# Designing a minibinder for an ester cyclase

Target, an ester cyclase from an Actinomycetes bacterium: MSAEGNVGAATRVLDEGFNQGRLEVFDEVCSPDVVTHDPAEQEDVRGIEAQKNRCQMYRTAMPDLEVVVEDAFGSGDRVCTRWTARGTNDGELMGMPPTGKRVEITGNSIDRFDADGKLVETWDQWDNAGFMTQLGLTPEAAAQAG

Starting binder, 66 residues: SRESLIAMDKYAIRFLERLLREAQRELAAIPDDGAHAEERRAQEAFIRLLEKSLRKVRARLRRRQQ

The predicted pose of the binder on its target:
Amino acid sequence: MSAEGNVGAATRVLDEGFNQGRLEVFDEVCSPDVVTHDPAEQEDVRGIEAQKNRCQMYRTAMPDLEVVVEDAFGSGDRVCTRWTARGTNDGELMGMPPTGKRVEITGNSIDRFDADGKLVETWDQWDNAGFMTQLGLTPEAAAQAG
Amino acid sequence: SRESLIAMDKYAIRFLERLLREAQRELAAIPDDGAHAEERRAQEAFIRLLEKSLRKVRARLRRRQQ
């Protein structure tokens, strides 16, 4: 698969999966051995079902989730996307009740594709601290609610 | 699916347990004096929120596994 084709596949994950909730995109784009390295996660996210579950978790927390791809480019077997995610926390997140807060955070992903054009590895870096702060998952916010 | 919901509950429990441990360590590091009373109360409220959420998810996971 060309670098151009790989950029398309990476973009499909963000648009069809995260924006539209079409989780089948993960079956189409990912290797069964796919792994995502996400600093917000205690352990790497391994396998297609785990990718779907992670995606659905954010969509449940923010039913109006919108991920905008600001930049996307590929070189060799790597793709880089720079994105902005927006949404309102109207659903449960990580077992915590919805806050009603609107969030906007930025991030980027580096994706590695195999020779068959399947996604095998992703490195995410994104504003997790900002996400928690905007959601009010801080001591100050908890004290105000309490 | 039922399997996906169970997986998400297990993930949420691990996440909340880690966050709770971190919050408890942070509380222990806040000086126990009047100058820090507001900060301590805020941290204690945060810990209670995490404990409540953890109890809810654990109970839900038990029901889903039946």

The target's site includes helical residues Asn53, Met57, Met132 and Pro139–Ala143, and loops around Ala40–Glu43, Glu92–Pro97 and Leu137. The binder meets it with two helices.

All structures and binding changes here are computed, not measured. Each mutant is compared with its parent, the best design so far. Edits always refer to the binder.

## Mutant 1

What does L16F do in helix 1?

Prediction: Computed binding goes down. Leu16 rests against the target's Met96, while the mutant cannot be placed reliably. A rigid ring may fit here less well than branched leucine.

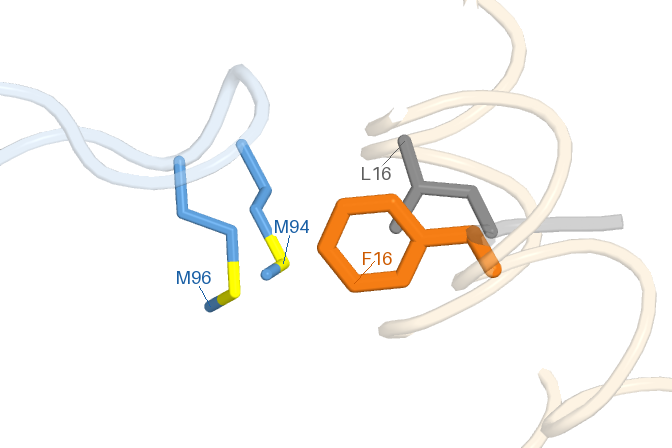
L16F near the target's Met94 and Met96, with the old side chain gray, the new one orange and target residues blue. Throughout, dashed lines are the polar contacts of just the one model drawn; some don't hold up in repeat predictions, and the text doesn't count them.

## Mutant 2

How does L19E+R60F fare?

Prediction: Binding is much weaker, and the modelled pose is uncertain. Leu19 grazes the target's Met132, and Arg60 forms a salt bridge with its Glu92. Putting charge beside methionine and removing a charge pair could both cost binding.

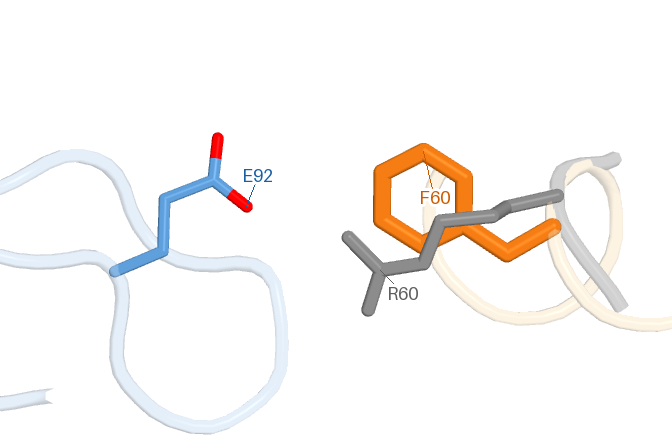
R60F beside the target's Glu92.

## Mutant 3

What follows from L19V+A45G?

Prediction: The pair is predicted to be harmful, with no dependable pose. Valine shortens the reach toward the target's Met132. Glycine removes the methyl lying against its Ala142 and Ala143, and may loosen helix 2.

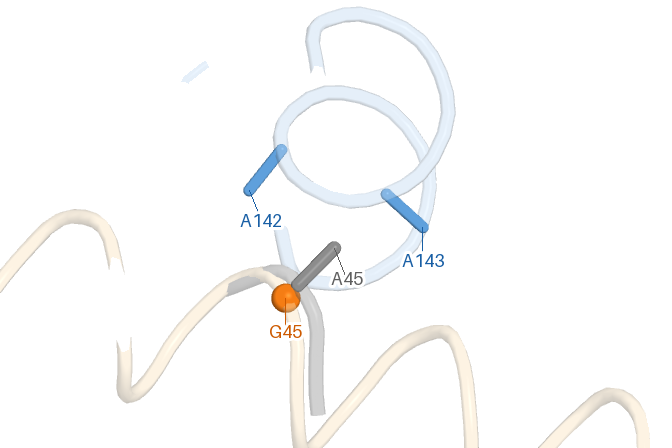
A45G beside the target's Ala142 and Ala143.

## Mutant 4

What is the effect of F15Y+A42Y?

Prediction: Computed binding hardly moves. Tyr15 keeps the target's Met94, adds Ala40 and hydrogen-bonds to Asn128. Tyr42 extends from the target's Pro139 to Glu140 and Ala143. Other contacts shift, with losses at binder Tyr11 and Val57 that may offset the gains.

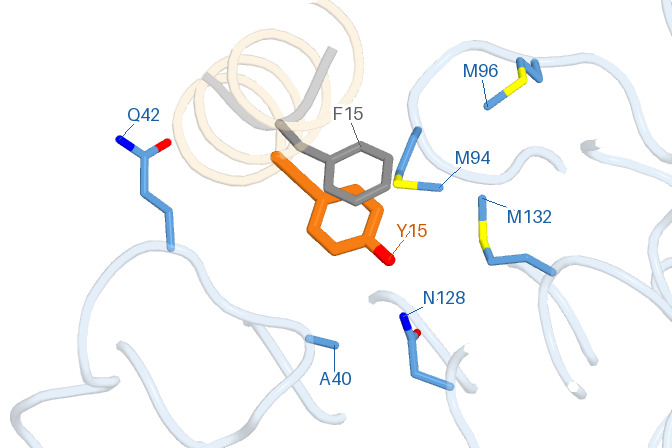
F15Y among the target's Ala40, Met94, Met96, Asn128 and Met132.

## Mutant 5

What does Y11M do in helix 1?

Prediction: It is predicted to boost binding, and becomes the parent. Tyr11 hydrogen-bonds to the target's Glu41 and touches Met57 and Met94; Met11 keeps only Met57. Binder Lys56 gains a hydrogen bond to the target's Gly95 backbone. Flexible methionine may let the helices settle better, despite its fewer contacts.

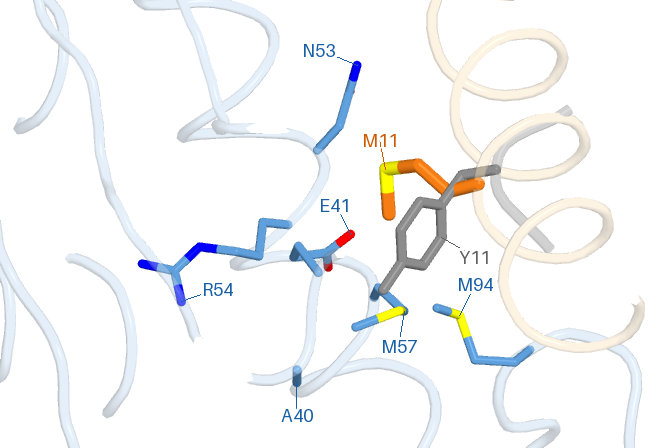
Y11M near the target's Glu41, Asn53, Met57 and Met94.

## Mutant 6

How does A12G fare?

Prediction: The edit is predicted to be harmless, but the parent stays. Ala12 leans on the target's Met94, which glycine only brushes. Binder Met11 gains the target's Arg54, while binder Met8 and Lys56 lose contacts. The methyl seems dispensable.

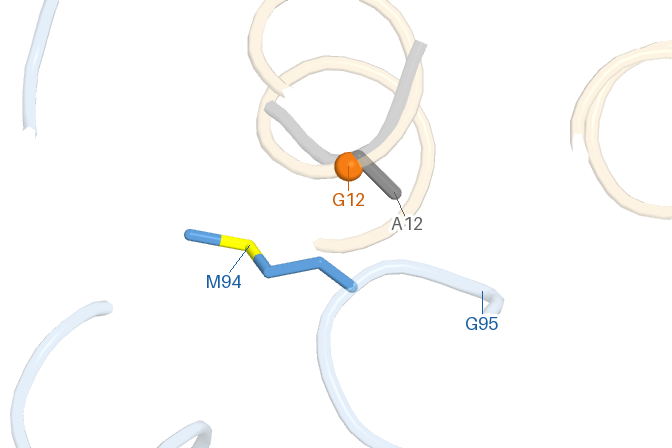
A12G beside the target's Met94 and Gly95.

## Mutant 7

What comes of M8T+R14H+L19Y?

Prediction: Computed binding goes down. Thr8 loses methionine's contact with the target's Asn53, and His14 loses arginine's faint touch on Glu43. Tyr19 still meets the target's Met132. The shorter side chains may lack reach, though no edit is tested alone.

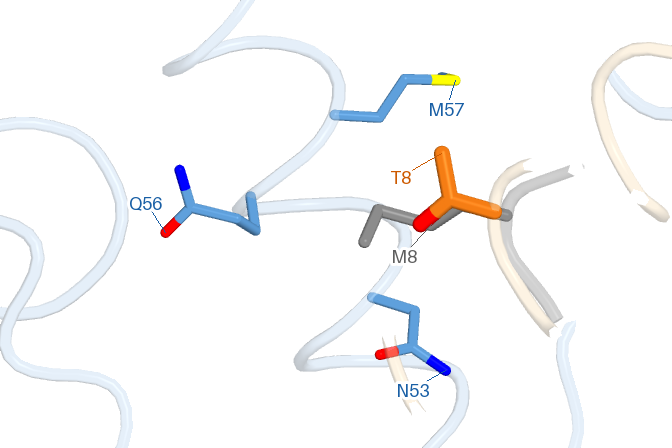
M8T near the target's Asn53, Gln56 and Met57.

## Mutant 8

What does A7H+M11Y do?

Prediction: It is predicted to diminish binding. His7 sits more fully against the target's Asn53, and Tyr11 regains its hydrogen bond to Glu41. However, binder Met8, Gln43 and Lys56 lose contacts. This agrees with mutant 5's preference for methionine, although histidine may contribute.

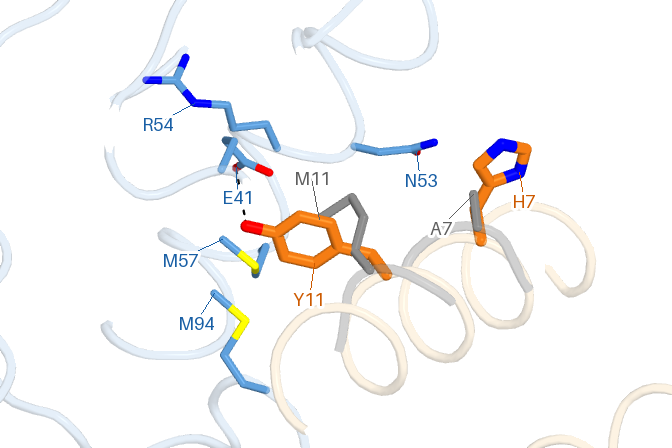
M11Y and A7H near the target's Glu41, Asn53, Met57 and Met94.

## Mutant 9

How does R14K+R18E+K56L fare?

Prediction: Modelled binding is weaker. Lys14 gains a salt bridge to the target's Glu43. Glu18 touches the target's Gln42 but lacks arginine's hydrogen bond to the Ala40 backbone. Leu56 loses both the salt bridge to the target's Glu92 and the bond to Gly95. Removing positive charge near these acidic loops plausibly outweighs the gain.

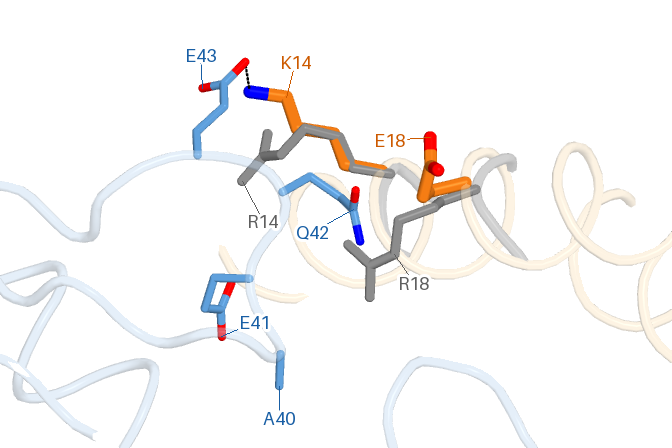
R14K and R18E beside the target's Ala40–Glu43 loop.

## Mutant 10

What follows from S4G+F46Q+S53D?

Prediction: Computed binding drops sharply, leaving no trustworthy pose. In the parent, Ser4 hydrogen-bonds to the target's Asn53, Phe46 covers its Leu137, Thr138, Pro139 and Ala142, and Ser53 touches its Met96. Glycine cannot make that side-chain bond, and glutamine and aspartate probably suit the greasy surfaces poorly.

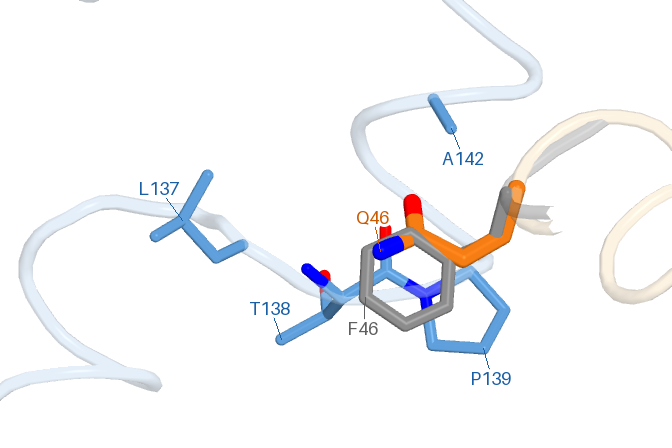
F46Q, laid onto the parent's pose, near the target's Leu137, Thr138, Pro139 and Ala142.

## Mutant 11

What does A42E do in helix 2?

Prediction: Computed binding is about unchanged, so the parent stays. Glu42 keeps the target's Pro139 and adds Glu140 and Ala143. Repulsion from Glu140 may cancel the gain, but tyrosine also brings no benefit in mutant 4, so this position may simply be tolerant.

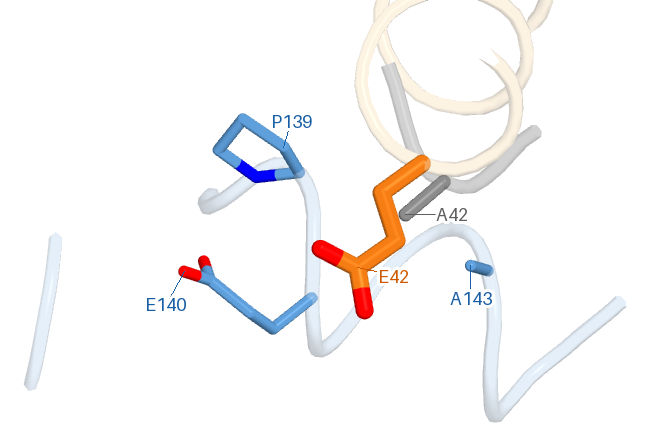
A42E beside the target's Pro139, Glu140 and Ala143.

## Mutant 12

What is the effect of R18M+A45G+R60T?

Prediction: The trio is predicted to be very harmful, and its pose is unresolved. It removes the groups that bond to the target's Ala40 backbone, touch Ala142 and Ala143, and pair with Glu92. Both mutants lacking binder Arg60 fare very poorly, but each carries other edits.

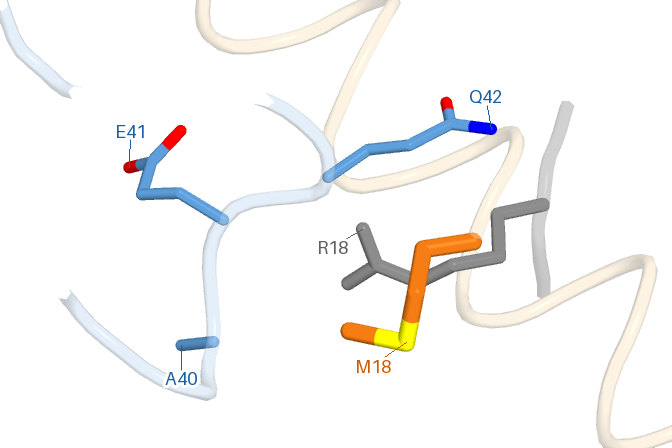
R18M beside the target's Ala40, Glu41 and Gln42.

## Mutant 13

How does L50F fare in helix 2?

Prediction: Computed binding goes down. Both leucine and phenylalanine touch the target's Met96, while binder Gln43 loses the target's Pro139. The ring gains no new partner in this parent, and the contacts do not clearly explain the decline.

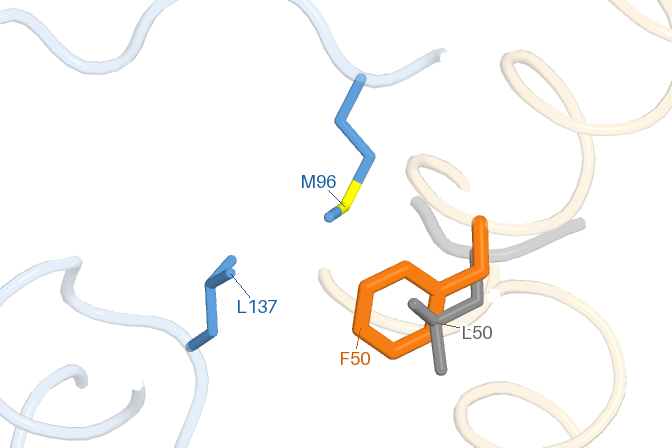
L50F near the target's Met96 and Leu137.

## Mutant 14

What comes of F46A+K56R?

Prediction: Modelled binding is far weaker. Ala46 loses the target's Leu137, Thr138, Pro139 and Ala142, and binder Ala45 also slips off Ala142. Arg56 preserves lysine's bonds to the target's Glu92 and Gly95, so the missing ring is the likelier cause.

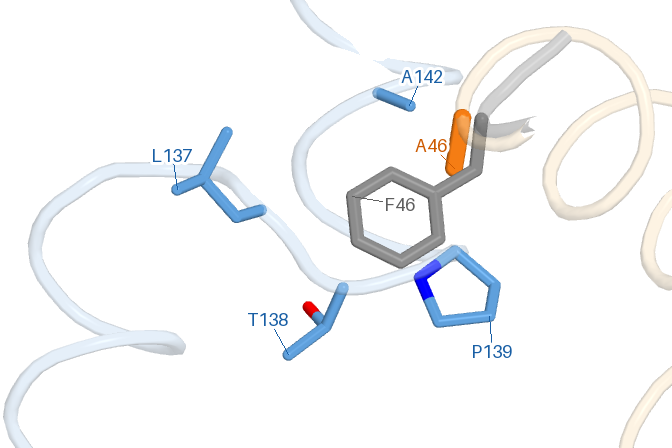
F46A near the target's Leu137, Thr138, Pro139 and Ala142.

## Mutant 15

What does R41H+S53F+K56R do?

Prediction: It is predicted to be helpful, and becomes the parent. Phe53 spans the target's Met96 and Pro97, where serine reaches only Met96. His41 skims the target's Ala143, and Arg56 keeps lysine's bonds. Broader nonpolar cover is a plausible reason, though the edits share the credit.

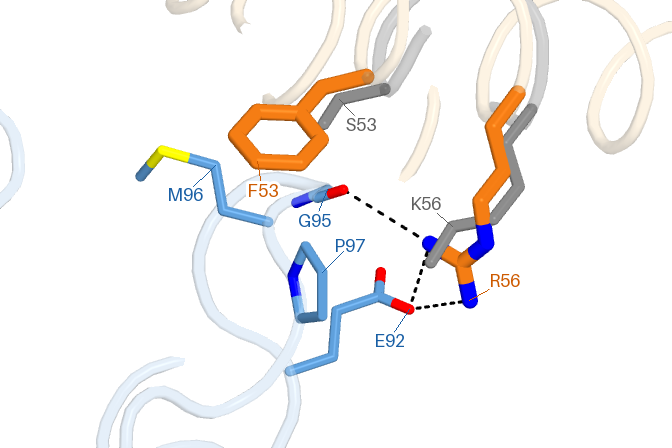
K56R and S53F near the target's Glu92, Gly95, Met96 and Pro97.

## Mutant 16

How does F46Y+L50F fare?

Prediction: Computed binding goes up, and both edits are kept. Tyr46 retains phenylalanine's contacts and adds a hydrogen bond to the target's Leu137 backbone. Leu50 has no stable partner in this parent, whereas Phe50 reaches the target's Met132, which binder Phe15 gives up. Since L50F alone is harmful in mutant 13, either its new surroundings suit it or Tyr46 outweighs its cost.

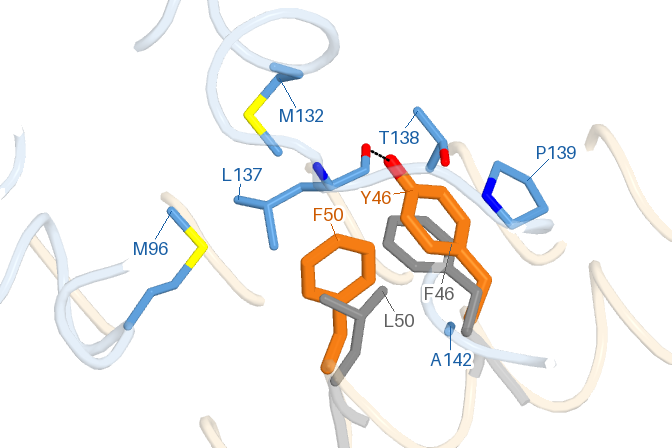
F46Y and L50F near the target's Met96, Met132, Leu137 and Pro139.

## What this target wants

The best design is mutant 16, carrying Y11M+R41H+F46Y+L50F+S53F+K56R. Its modelled interface is confident, and its predicted binding is far stronger than the starting binder's.

Final sequence: SRESLIAMDKMAIRFLERLLREAQRELAAIPDDGAHAEERHAQEAYIRLFEKFLRRVRARLRRRQQ

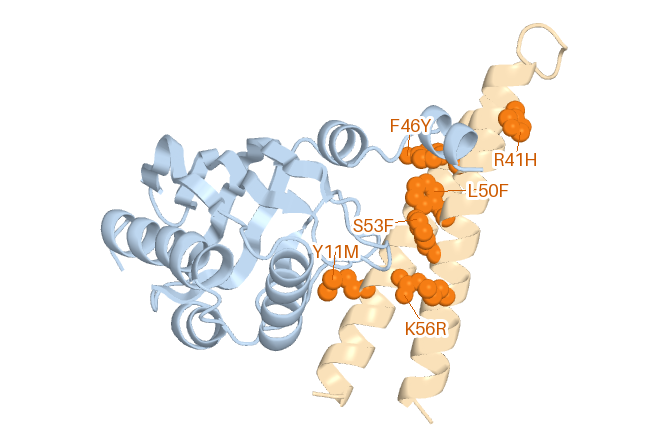
The final complex, with the target pale blue, the binder pale orange and side chains that differ from the start as orange spheres.

The predictions favor nonpolar cover for the target's methionines, supplied by binder Met8, Met11, Phe15, Leu16, Leu19, Phe50 and Phe53. Methionine beats tyrosine at 11 and leucine beats phenylalanine at 16, while a ring at 50 appears only to pay in combination. Binder position 46 favors an aromatic ring against the target's Leu137–Pro139, with Ala45 alongside.

Around this core, the predictions favor positive side chains at binder positions 18, 56 and 60, near the target's Ala40 backbone and Glu92. Positions 12 and 42 appear tolerant. Avoid removing those charges or the ring at 46, placing acids at 19 or 53, or using glycine at 45, though these cautions all come from combined edits.